# Editing a minibinder against a Streptomyces carrier domain

The target is a carrier domain-containing protein from an unclassified Streptomyces, possibly shown as a single domain: MTAAVRTTLDTVRTLIKGSLEHPALLDRLGDEEDFARAGIGSGELIRIALSLEDELGRPLQDEELLGLTSVRAVASLIGAEAN

The starting design is a 94-residue minibinder: NNSRGKRKVRVIIPELSRDDGGDRIVIEVVTEVEADDLEELRFIKDEISDVMEEVKERLESGDISEREDRMLRYFLVILKDIERELEELIRELQ

Folding the sequences together gives this model.
């Protein structure tokens, strides 16, 4: 039940950590906490977007990029595309 | 404490590089701006516009990798969103 959601969020966190200058920052970041307020910059966000392109097999639309505001938002993008 | 700190906008200014073997574009620099200083907001907006022009010139040159092209296109989306926010703040203060 919630285990599948937790596994997806853990996978997303691993993907995001690979894109951060300071990966430890993610350890104190909640699933719904805003990336920008946590100190994640545009360069890091763009790296996350490039990693998501690999996962999704396509470029992101503008609104998808601008919607990458939290761990849960990234997970939602991946989950929506799986259908 | 003064009114200069009422609102903060984070600005990312890229540094373009050709010498980093795998990644020719370095996107760095975060600048926080106090929303109640009209002259400072206009200066930052002009800086964003200049960066956007540079990014567009790089994209039009065709002398970049596919990865760099994707990075720059994503960067333009972010820069346009920041510029729009700055324009709204400037309009509110005029």
């Amino acid at each position: 039940m919630t285990a599948a959601v937790r596994t997806t969020l853990d996978t997303v966190r691993t993907l995001i950590k690979g894109s951060l200058e300071h990966p430890a920052l993610l350890d104190r970041l909640g699933d719904e906490e805003d990336f920008a307020r946590a100190g994640i910059g545009s360069g890091e966000l763009i790296r996350i977007a490039l990693s998501l392109e690999d996962e999704l097999g396509r470029p992101l639309q503008d609104e998808e990029l601008l919607g990458l505001t939290s761990v849960r938002a990234v997970a939602s993008l991946i989950g929506a595309e799986a259908n | 404490n003064n009114s200069r700190g009422k609102r903060k906008v984070r600005v990312i200014i890229p540094e373009l590089s050709r010498d980093d073997g795998g990644d020719r574009i370095v996107i760095e620099v975060v600048t926080e701006v106090e929303a109640d200083d009209l002259e400072e907001l206009r200066f930052i907006k002009d800086e964003i516009s200049d960066v956007m022009e540079e990014v567009k010139e790089r994209l039009e040159s065709g002398d970049i990798s596919e990865r760099e092209d994707r990075m720059l296109r994503y960067f333009l989306v972010i820069l346009k969103d920041i510029e729009r926010e700055l324009e709204e703040l400037i309009r509110e203060l005029q």

The site is mostly helical. Target I46, A49, L50, L65 and L66 offer a hydrophobic surface, accompanied by acidic E53 and D62 and the small residues G41, S42 and G43.

The binder's second helix covers the hydrophobic surface with R67, M71, Y74, F75, V77, I78 and D81, while its R70 forms a salt bridge with target E53. From the binder's strands, R10 hydrogen-bonds to the backbone of target A36, and I12 and I27 rest against target S42 and G43, respectively.

Every structure and binding outcome described here comes from computation, not measurement. Each trial edits the best binder so far, called the template, and is compared with it.

## Trial 1

What does E28D/V55A/F75L do to the starting design?

Prediction: It is expected to enhance affinity. On the second strand, E28 has no lasting target contact, whereas the shorter D28 lies against target G41 and S42 and hydrogen-bonds to the backbone of S42 and G43. Binder P14 and V26 also gain contacts there. L75 meets target I46 as F75 does, and position 55 stays outside the interface. A carboxylate suits exposed backbone amides, making D28 a plausible contributor, though no edit is tested alone. All three enter the template.

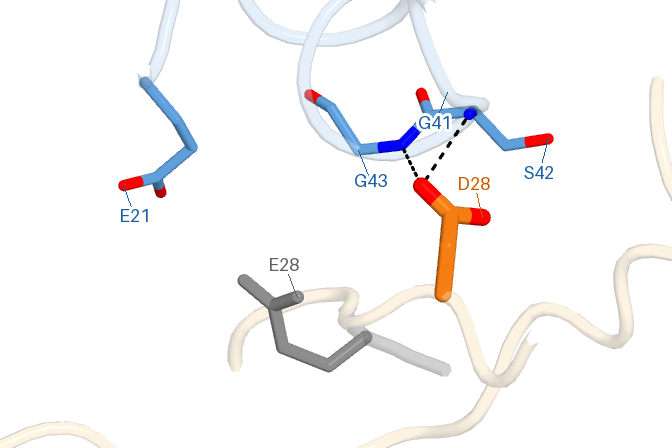
E28D is shown with target E21, G41, S42 and G43, with the old side chain gray, the new one orange and target residues blue. These views use one predicted model apiece and draw its polar contacts as dashes; the text goes by what most predictions agree on, which may be fewer bonds.

## Trial 2

How does R67N/I78V compare with the new template?

Prediction: The pair is computed to be unfavorable. R67 lies against target L50, which N67 only grazes. I78 reaches target S42, I46 and L65, but V78 keeps only L65, and binder P14 leaves target S42. Both edits shorten side chains on the second helix, probably leaving the hydrophobic surface less well covered. Neither is kept.

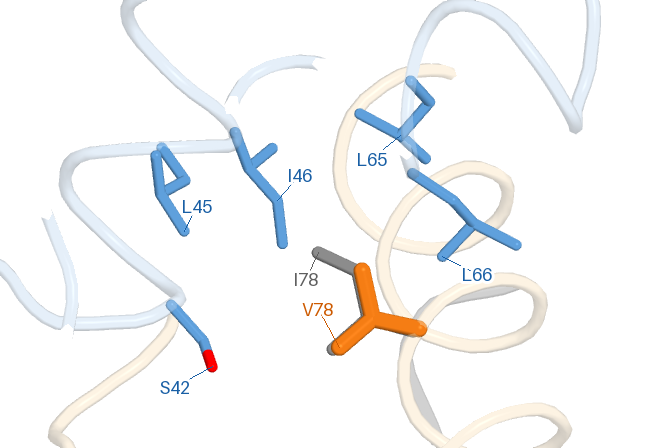
I78V is shown with target S42, L45, I46, L65 and L66.

## Trial 3

What follows from M71L/V77H?

Prediction: These edits are expected to reduce affinity sharply. L71 keeps methionine's contact with target I46 and adds L50. V77 sits against target D62, L65 and L66, and H77 loses L66. A bulkier, more polar ring may fit poorly there, although the effects of the two edits cannot be separated. The template stands.

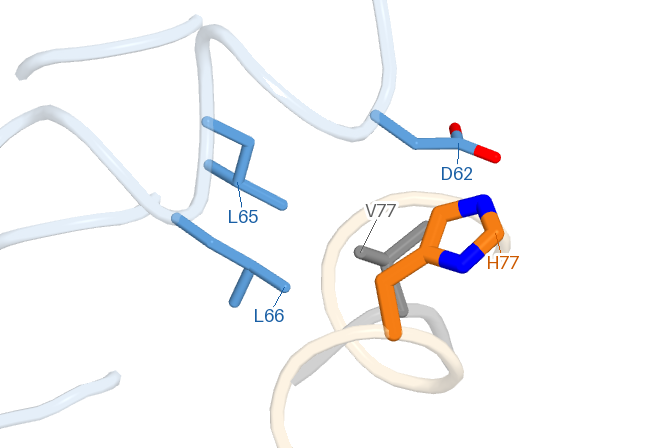
V77H appears beside target D62, L65 and L66.

## Trial 4

How does the binder fare with P14D/Y74H/D81E?

Prediction: The combination is computed to be unfavorable and is dropped. D14 loses proline's contact with target S42, and binder V26 and D28 lose part of their hold on target G41 through G43. H74 retains target I46, L65 and the hydrogen bond to E53, but gives up tyrosine's contacts with A49, L50 and L60. E81, like D81, touches target L66. The cost could arise in the strands, the helix or both.

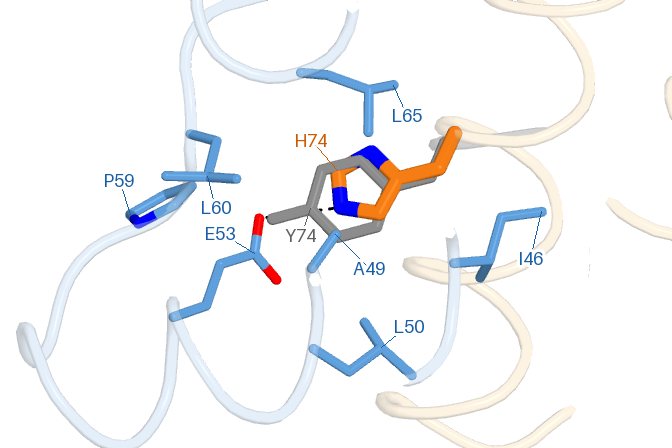
Y74H is drawn among target I46, A49, L50, E53, L60 and L65.

## Trial 5

What is the effect of D28P/R67Y/L75M?

Prediction: Reduced affinity is expected, so the template stays. Proline has no carboxylate, and P28 loses all of aspartate's contacts with target G41 through G43. Y67 still meets target L50, while M75 only brushes target I46. Binder R10 and I12 gain contacts as P14 and V26 lose some, suggesting that the strands shift without the hydrogen bonds of D28.

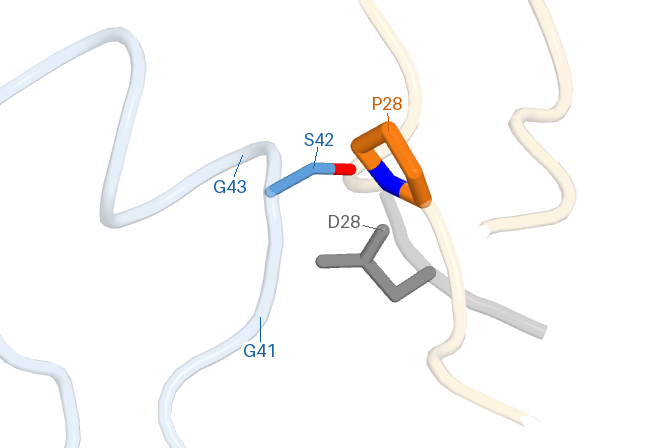
D28P is shown with target G41, S42 and G43.

## Trial 6

Does V77R/D81F help or hurt?

Prediction: It is computed to be strongly unfavorable. R77 gains a salt bridge with target D62 and a hydrogen bond to the L60 backbone, but loses valine's contact with L66. F81 touches target L66 as D81 does, and binder R70 adds a salt bridge with target D54. New polar contacts apparently cannot offset the cost of fitting these larger side chains. Both edits are discarded.

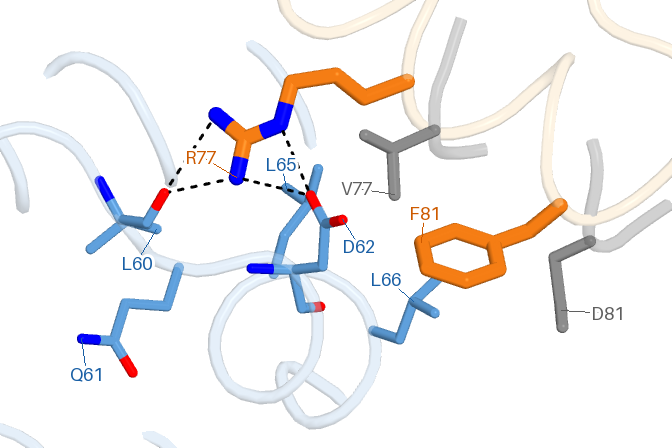
V77R/D81F appears with target L60, Q61, D62, L65 and L66.

## Trial 7

What happens with R10M/V77L?

Prediction: A large reduction in affinity is expected, and neither edit is kept. R10 only skims target A36 and G39, and M10 makes no persistent contact. L77 retains target D62 and L65 but loses L66, while binder I78 comes away from target L65. Leucine is hydrophobic like valine, so size and shape may matter at position 77 as well as polarity.

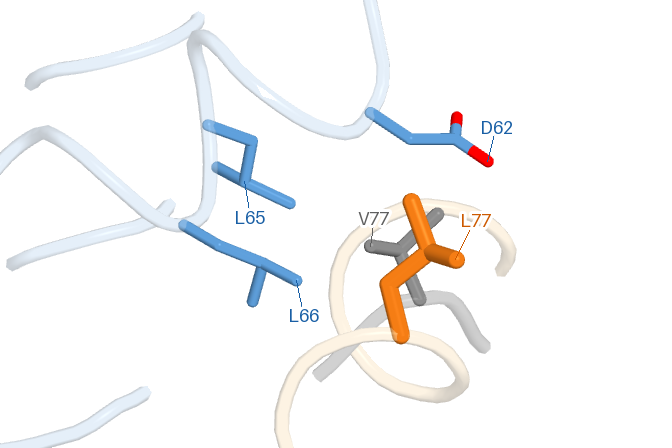
V77L is drawn beside target D62, L65 and L66.

## Trial 8

How does V26L/Y74L compare with the template?

Prediction: This pair is computed to be unfavorable. V26 rests on target G43 and I46, and L26 holds neither. L74 keeps hydrophobic contacts with target I46, L50 and L65, but lacks tyrosine's reach to A49 and its hydrogen bonds to E53 and the L60 backbone. This trial alone cannot say which loss matters. The template is unchanged.

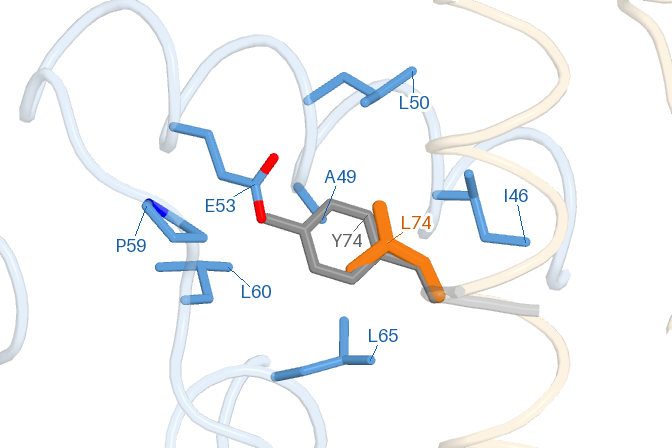
Y74L is shown among target I46, A49, L50, E53, L60 and L65.

## Trial 9

What does D28Y/R70Y do?

Prediction: It is expected to reduce affinity greatly and is set aside. The variant cannot be placed reliably on the target, so its contacts are unknown. In the template, D28 hydrogen-bonds to the backbone of target S42 and G43, and R70 pairs with target E53. Replacing both charges with aromatic rings plausibly removes anchors from separate parts of the site.

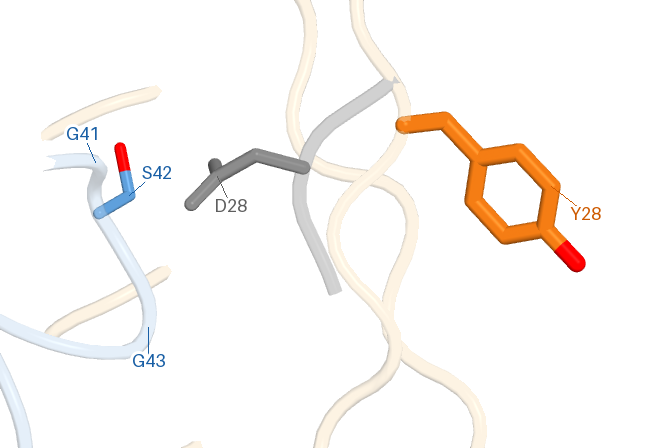
D28Y is shown near target G41, S42 and G43, with the variant overlaid on the template's pose.

## Trial 10

What is the outcome of R70T/M71E?

Prediction: The edits are computed to be unfavorable and are not retained. T70 touches target L50 but gives up arginine's salt bridge with E53. E71 keeps methionine's contact with target I46 and adds L50, which puts a charge against hydrophobic side chains. Binder R24 also approaches the similarly charged target R47. Any of these changes could contribute.

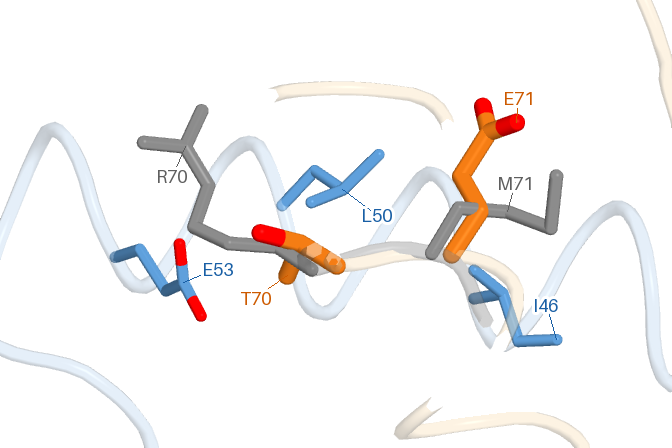
R70T/M71E appears with target I46, L50 and E53.

## Trial 11

How does the binder respond to V26G/Y74L/I82F?

Prediction: Affinity is expected to be reduced, and the template stays. Having no side chain, G26 loses valine's contacts with target G43 and I46, and binder P14 leaves target S42. L74 again keeps target I46, L50 and L65 without tyrosine's hydrogen bonds. Neither I82 nor F82 engages the target, so contacts reveal nothing about that edit.

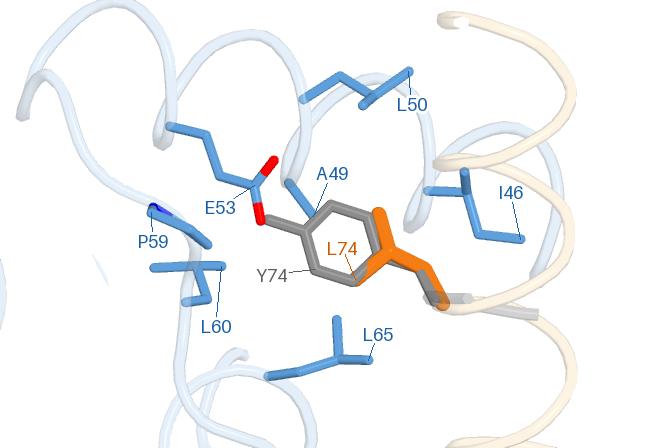
Y74L is drawn with target I46, A49, L50, E53, L60 and L65.

## Trial 12

What comes of R10K/Y74W/L75M?

Prediction: The set is computed to be highly unfavorable and is dropped. W74 covers much the same surface as tyrosine, but loses target L60 and the hydrogen bond to E53. M75 has only a glancing contact with target I46, and K10 loses arginine's faint contacts with target A36 and G39. Tryptophan's bulk or looser packing at position 75 may contribute, but the contacts do not clearly explain so large an effect.

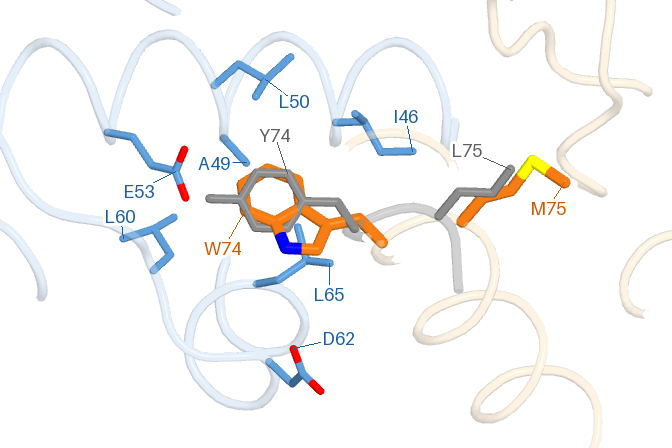
Y74W/L75M is shown among target I46, A49, L50, E53, L60 and L65.

## Trial 13

Which way does V26G/Y74L/K80E move the design?

Prediction: It is expected to reduce affinity. G26 again loses target G43 and I46, and L74 keeps hydrophobic contacts while shedding tyrosine's hydrogen bonds. Position 80 stays clear of the target. Binder R10 now meets target R37, and binder I12 meets target A36 and G41, apparently without compensating. None of the edits is carried forward.

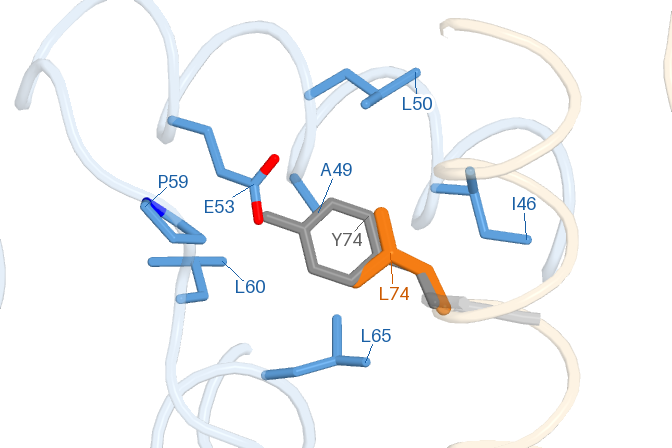
Y74L appears beside target I46, A49, L50, E53, L60 and L65.

## Trial 14

What is the effect of R58A/Y74L?

Prediction: The pair is computed to be favorable, and both edits join the template. L74 contacts target I46, L50 and L65 as before, so tyrosine's hydrogen bonds appear dispensable. Binder position 58, in the first helix, has no lasting target contact as either residue. The contacts do not explain the gain, and neither edit can take sole credit. Every earlier Y74L variant also replaces V26, which suggests that losing this valine is their shared liability.

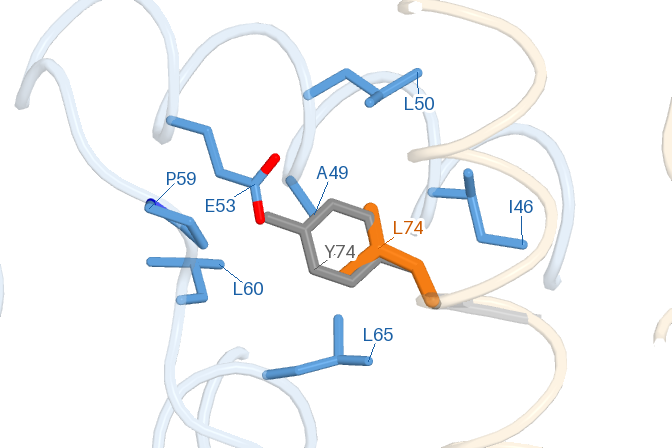
Y74L is shown with target I46, A49, L50, E53, L60 and L65.

## Trial 15

How does D28H/I78T compare with the updated template?

Prediction: It is expected to reduce affinity substantially and is not kept. H28 touches target G41 but loses aspartate's hydrogen bonds to S42. The smaller, polar T78 keeps target L65 and loses I46. Binder V26 and L75 also leave target I46, and binder P14 leaves target S42, suggesting that both strands and helix loosen despite a new hydrogen bond from binder R70 to the target L60 backbone.

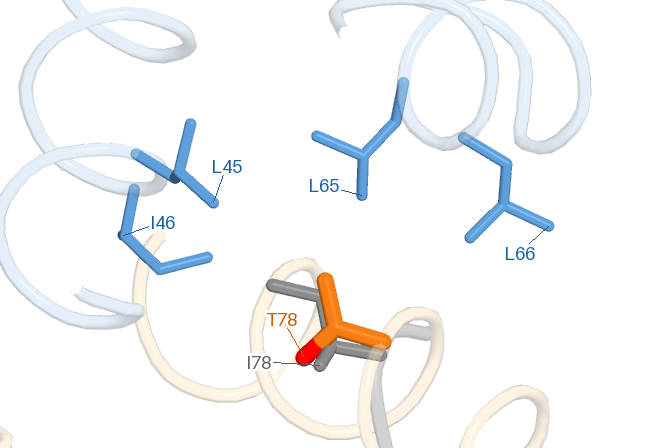
I78T is drawn with target L45, I46, L65 and L66.

## Trial 16

What follows from R67Y/R70S?

Prediction: These edits are computed to be strongly unfavorable, leaving the template as it is. Y67 preserves the contact with target L50. S70 only grazes that leucine and cannot replace arginine's salt bridge with target E53, while binder V26 loses target I46. The missing charge pair is a plausible cause, though a cost from Y67 cannot be excluded.

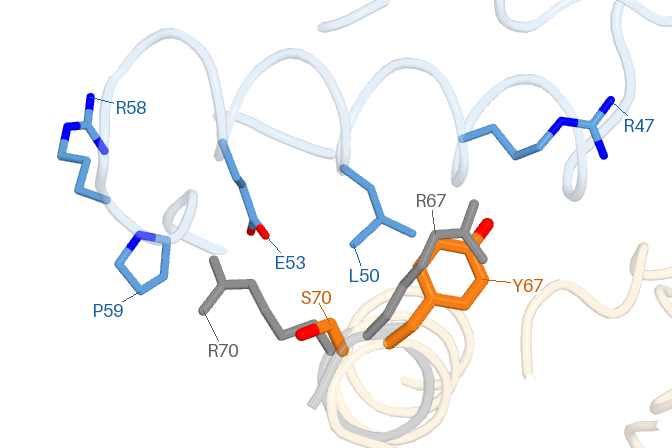
R67Y/R70S appears with target R47, L50, E53, R58 and P59.

## Trial 17

How does the binder fare with V26L/I27P?

Prediction: Greatly reduced affinity is expected, and both edits are discarded. In this template V26 nestles against target S42, G43 and I46, whereas L26 scarcely reaches G43. Neither I27 nor P27 holds the target, but proline lacks a backbone amide hydrogen and may distort the second strand. Binder M71 gains target L50, apparently to little benefit.

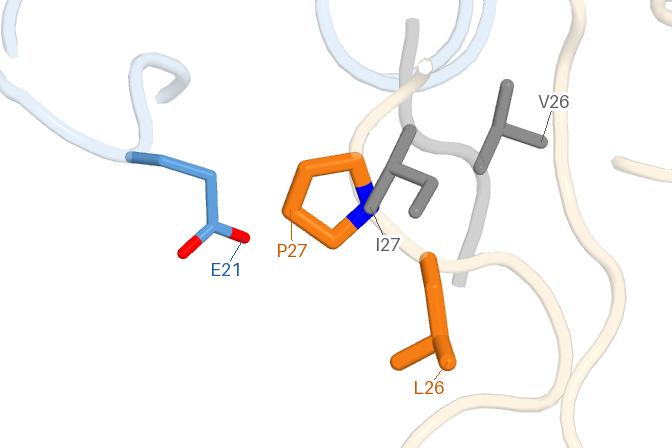
V26L/I27P is shown with target E21, with the template overlaid on the variant's pose.

## Trial 18

What does D28L/L74A/I78S do?

Prediction: The combination is computed to be very unfavorable and is not adopted. Its bound arrangement is too uncertain to assign contacts. The edits remove the carboxylate that hydrogen-bonds to target S42 and shrink side chains that together cover target I46, L50 and L65. Polar anchoring and hydrophobic packing probably both suffer.

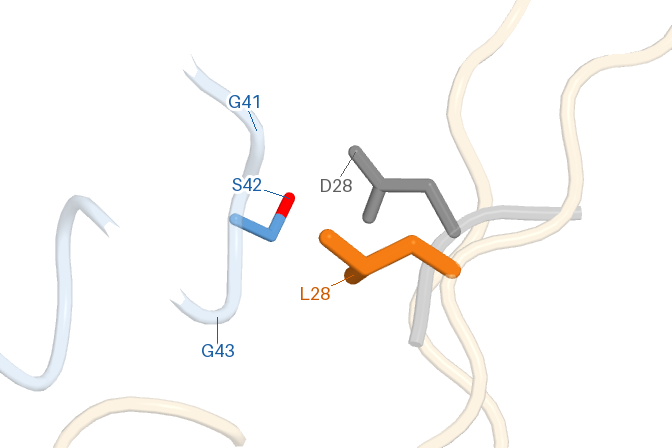
D28L is shown near target G41, S42 and G43, with the variant overlaid on the template's pose.

## What this target wants from a binder

The best design overall comes from trial 14 and carries E28D/V55A/R58A/Y74L/F75L. Together these edits are expected to enhance affinity over the start, and the interface is modelled with confidence.

Its sequence is: NNSRGKRKVRVIIPELSRDDGGDRIVIDVVTEVEADDLEELRFIKDEISDVMEEAKEALESGDISEREDRMLRLLLVILKDIERELEELIRELQ

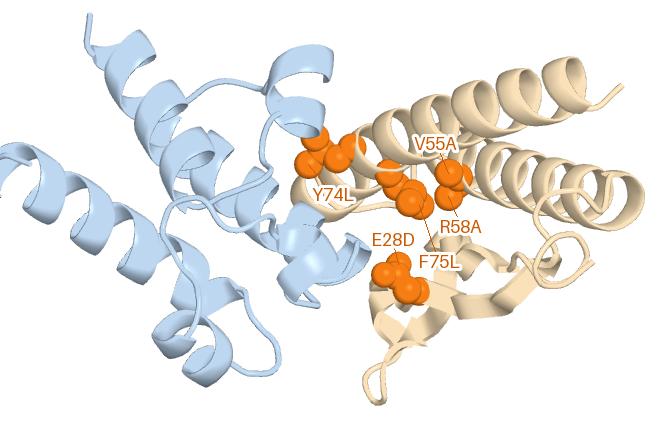
The final complex is shown with the target pale blue, the binder pale orange and side chains that differ from the start as orange spheres.

On the binder's strands, the predictions favor a close fit to target G41 through G43: aspartate at 28 for hydrogen bonds, with valine at 26 and proline at 14 for packing.

On the second helix, they favor moderately sized hydrophobic side chains. Binder M71, L74, L75 and I78 gather around target I46, with L74 and I78 also reaching target L65. The compact V77 fits against target D62, L65 and L66. Binder R70 supplies a positive charge for target E53, while binder R67 and D81 lie against target L50 and L66, respectively.

Because edits always come in groups, the preferences at single positions remain inferences. The predictions disfavor designs that replace binder V26, D28 or R70, enlarge V77, or shrink I78. They also weigh against variants with proline in the second strand, a negative charge at 71, histidine or tryptophan at 74, or methionine at 75.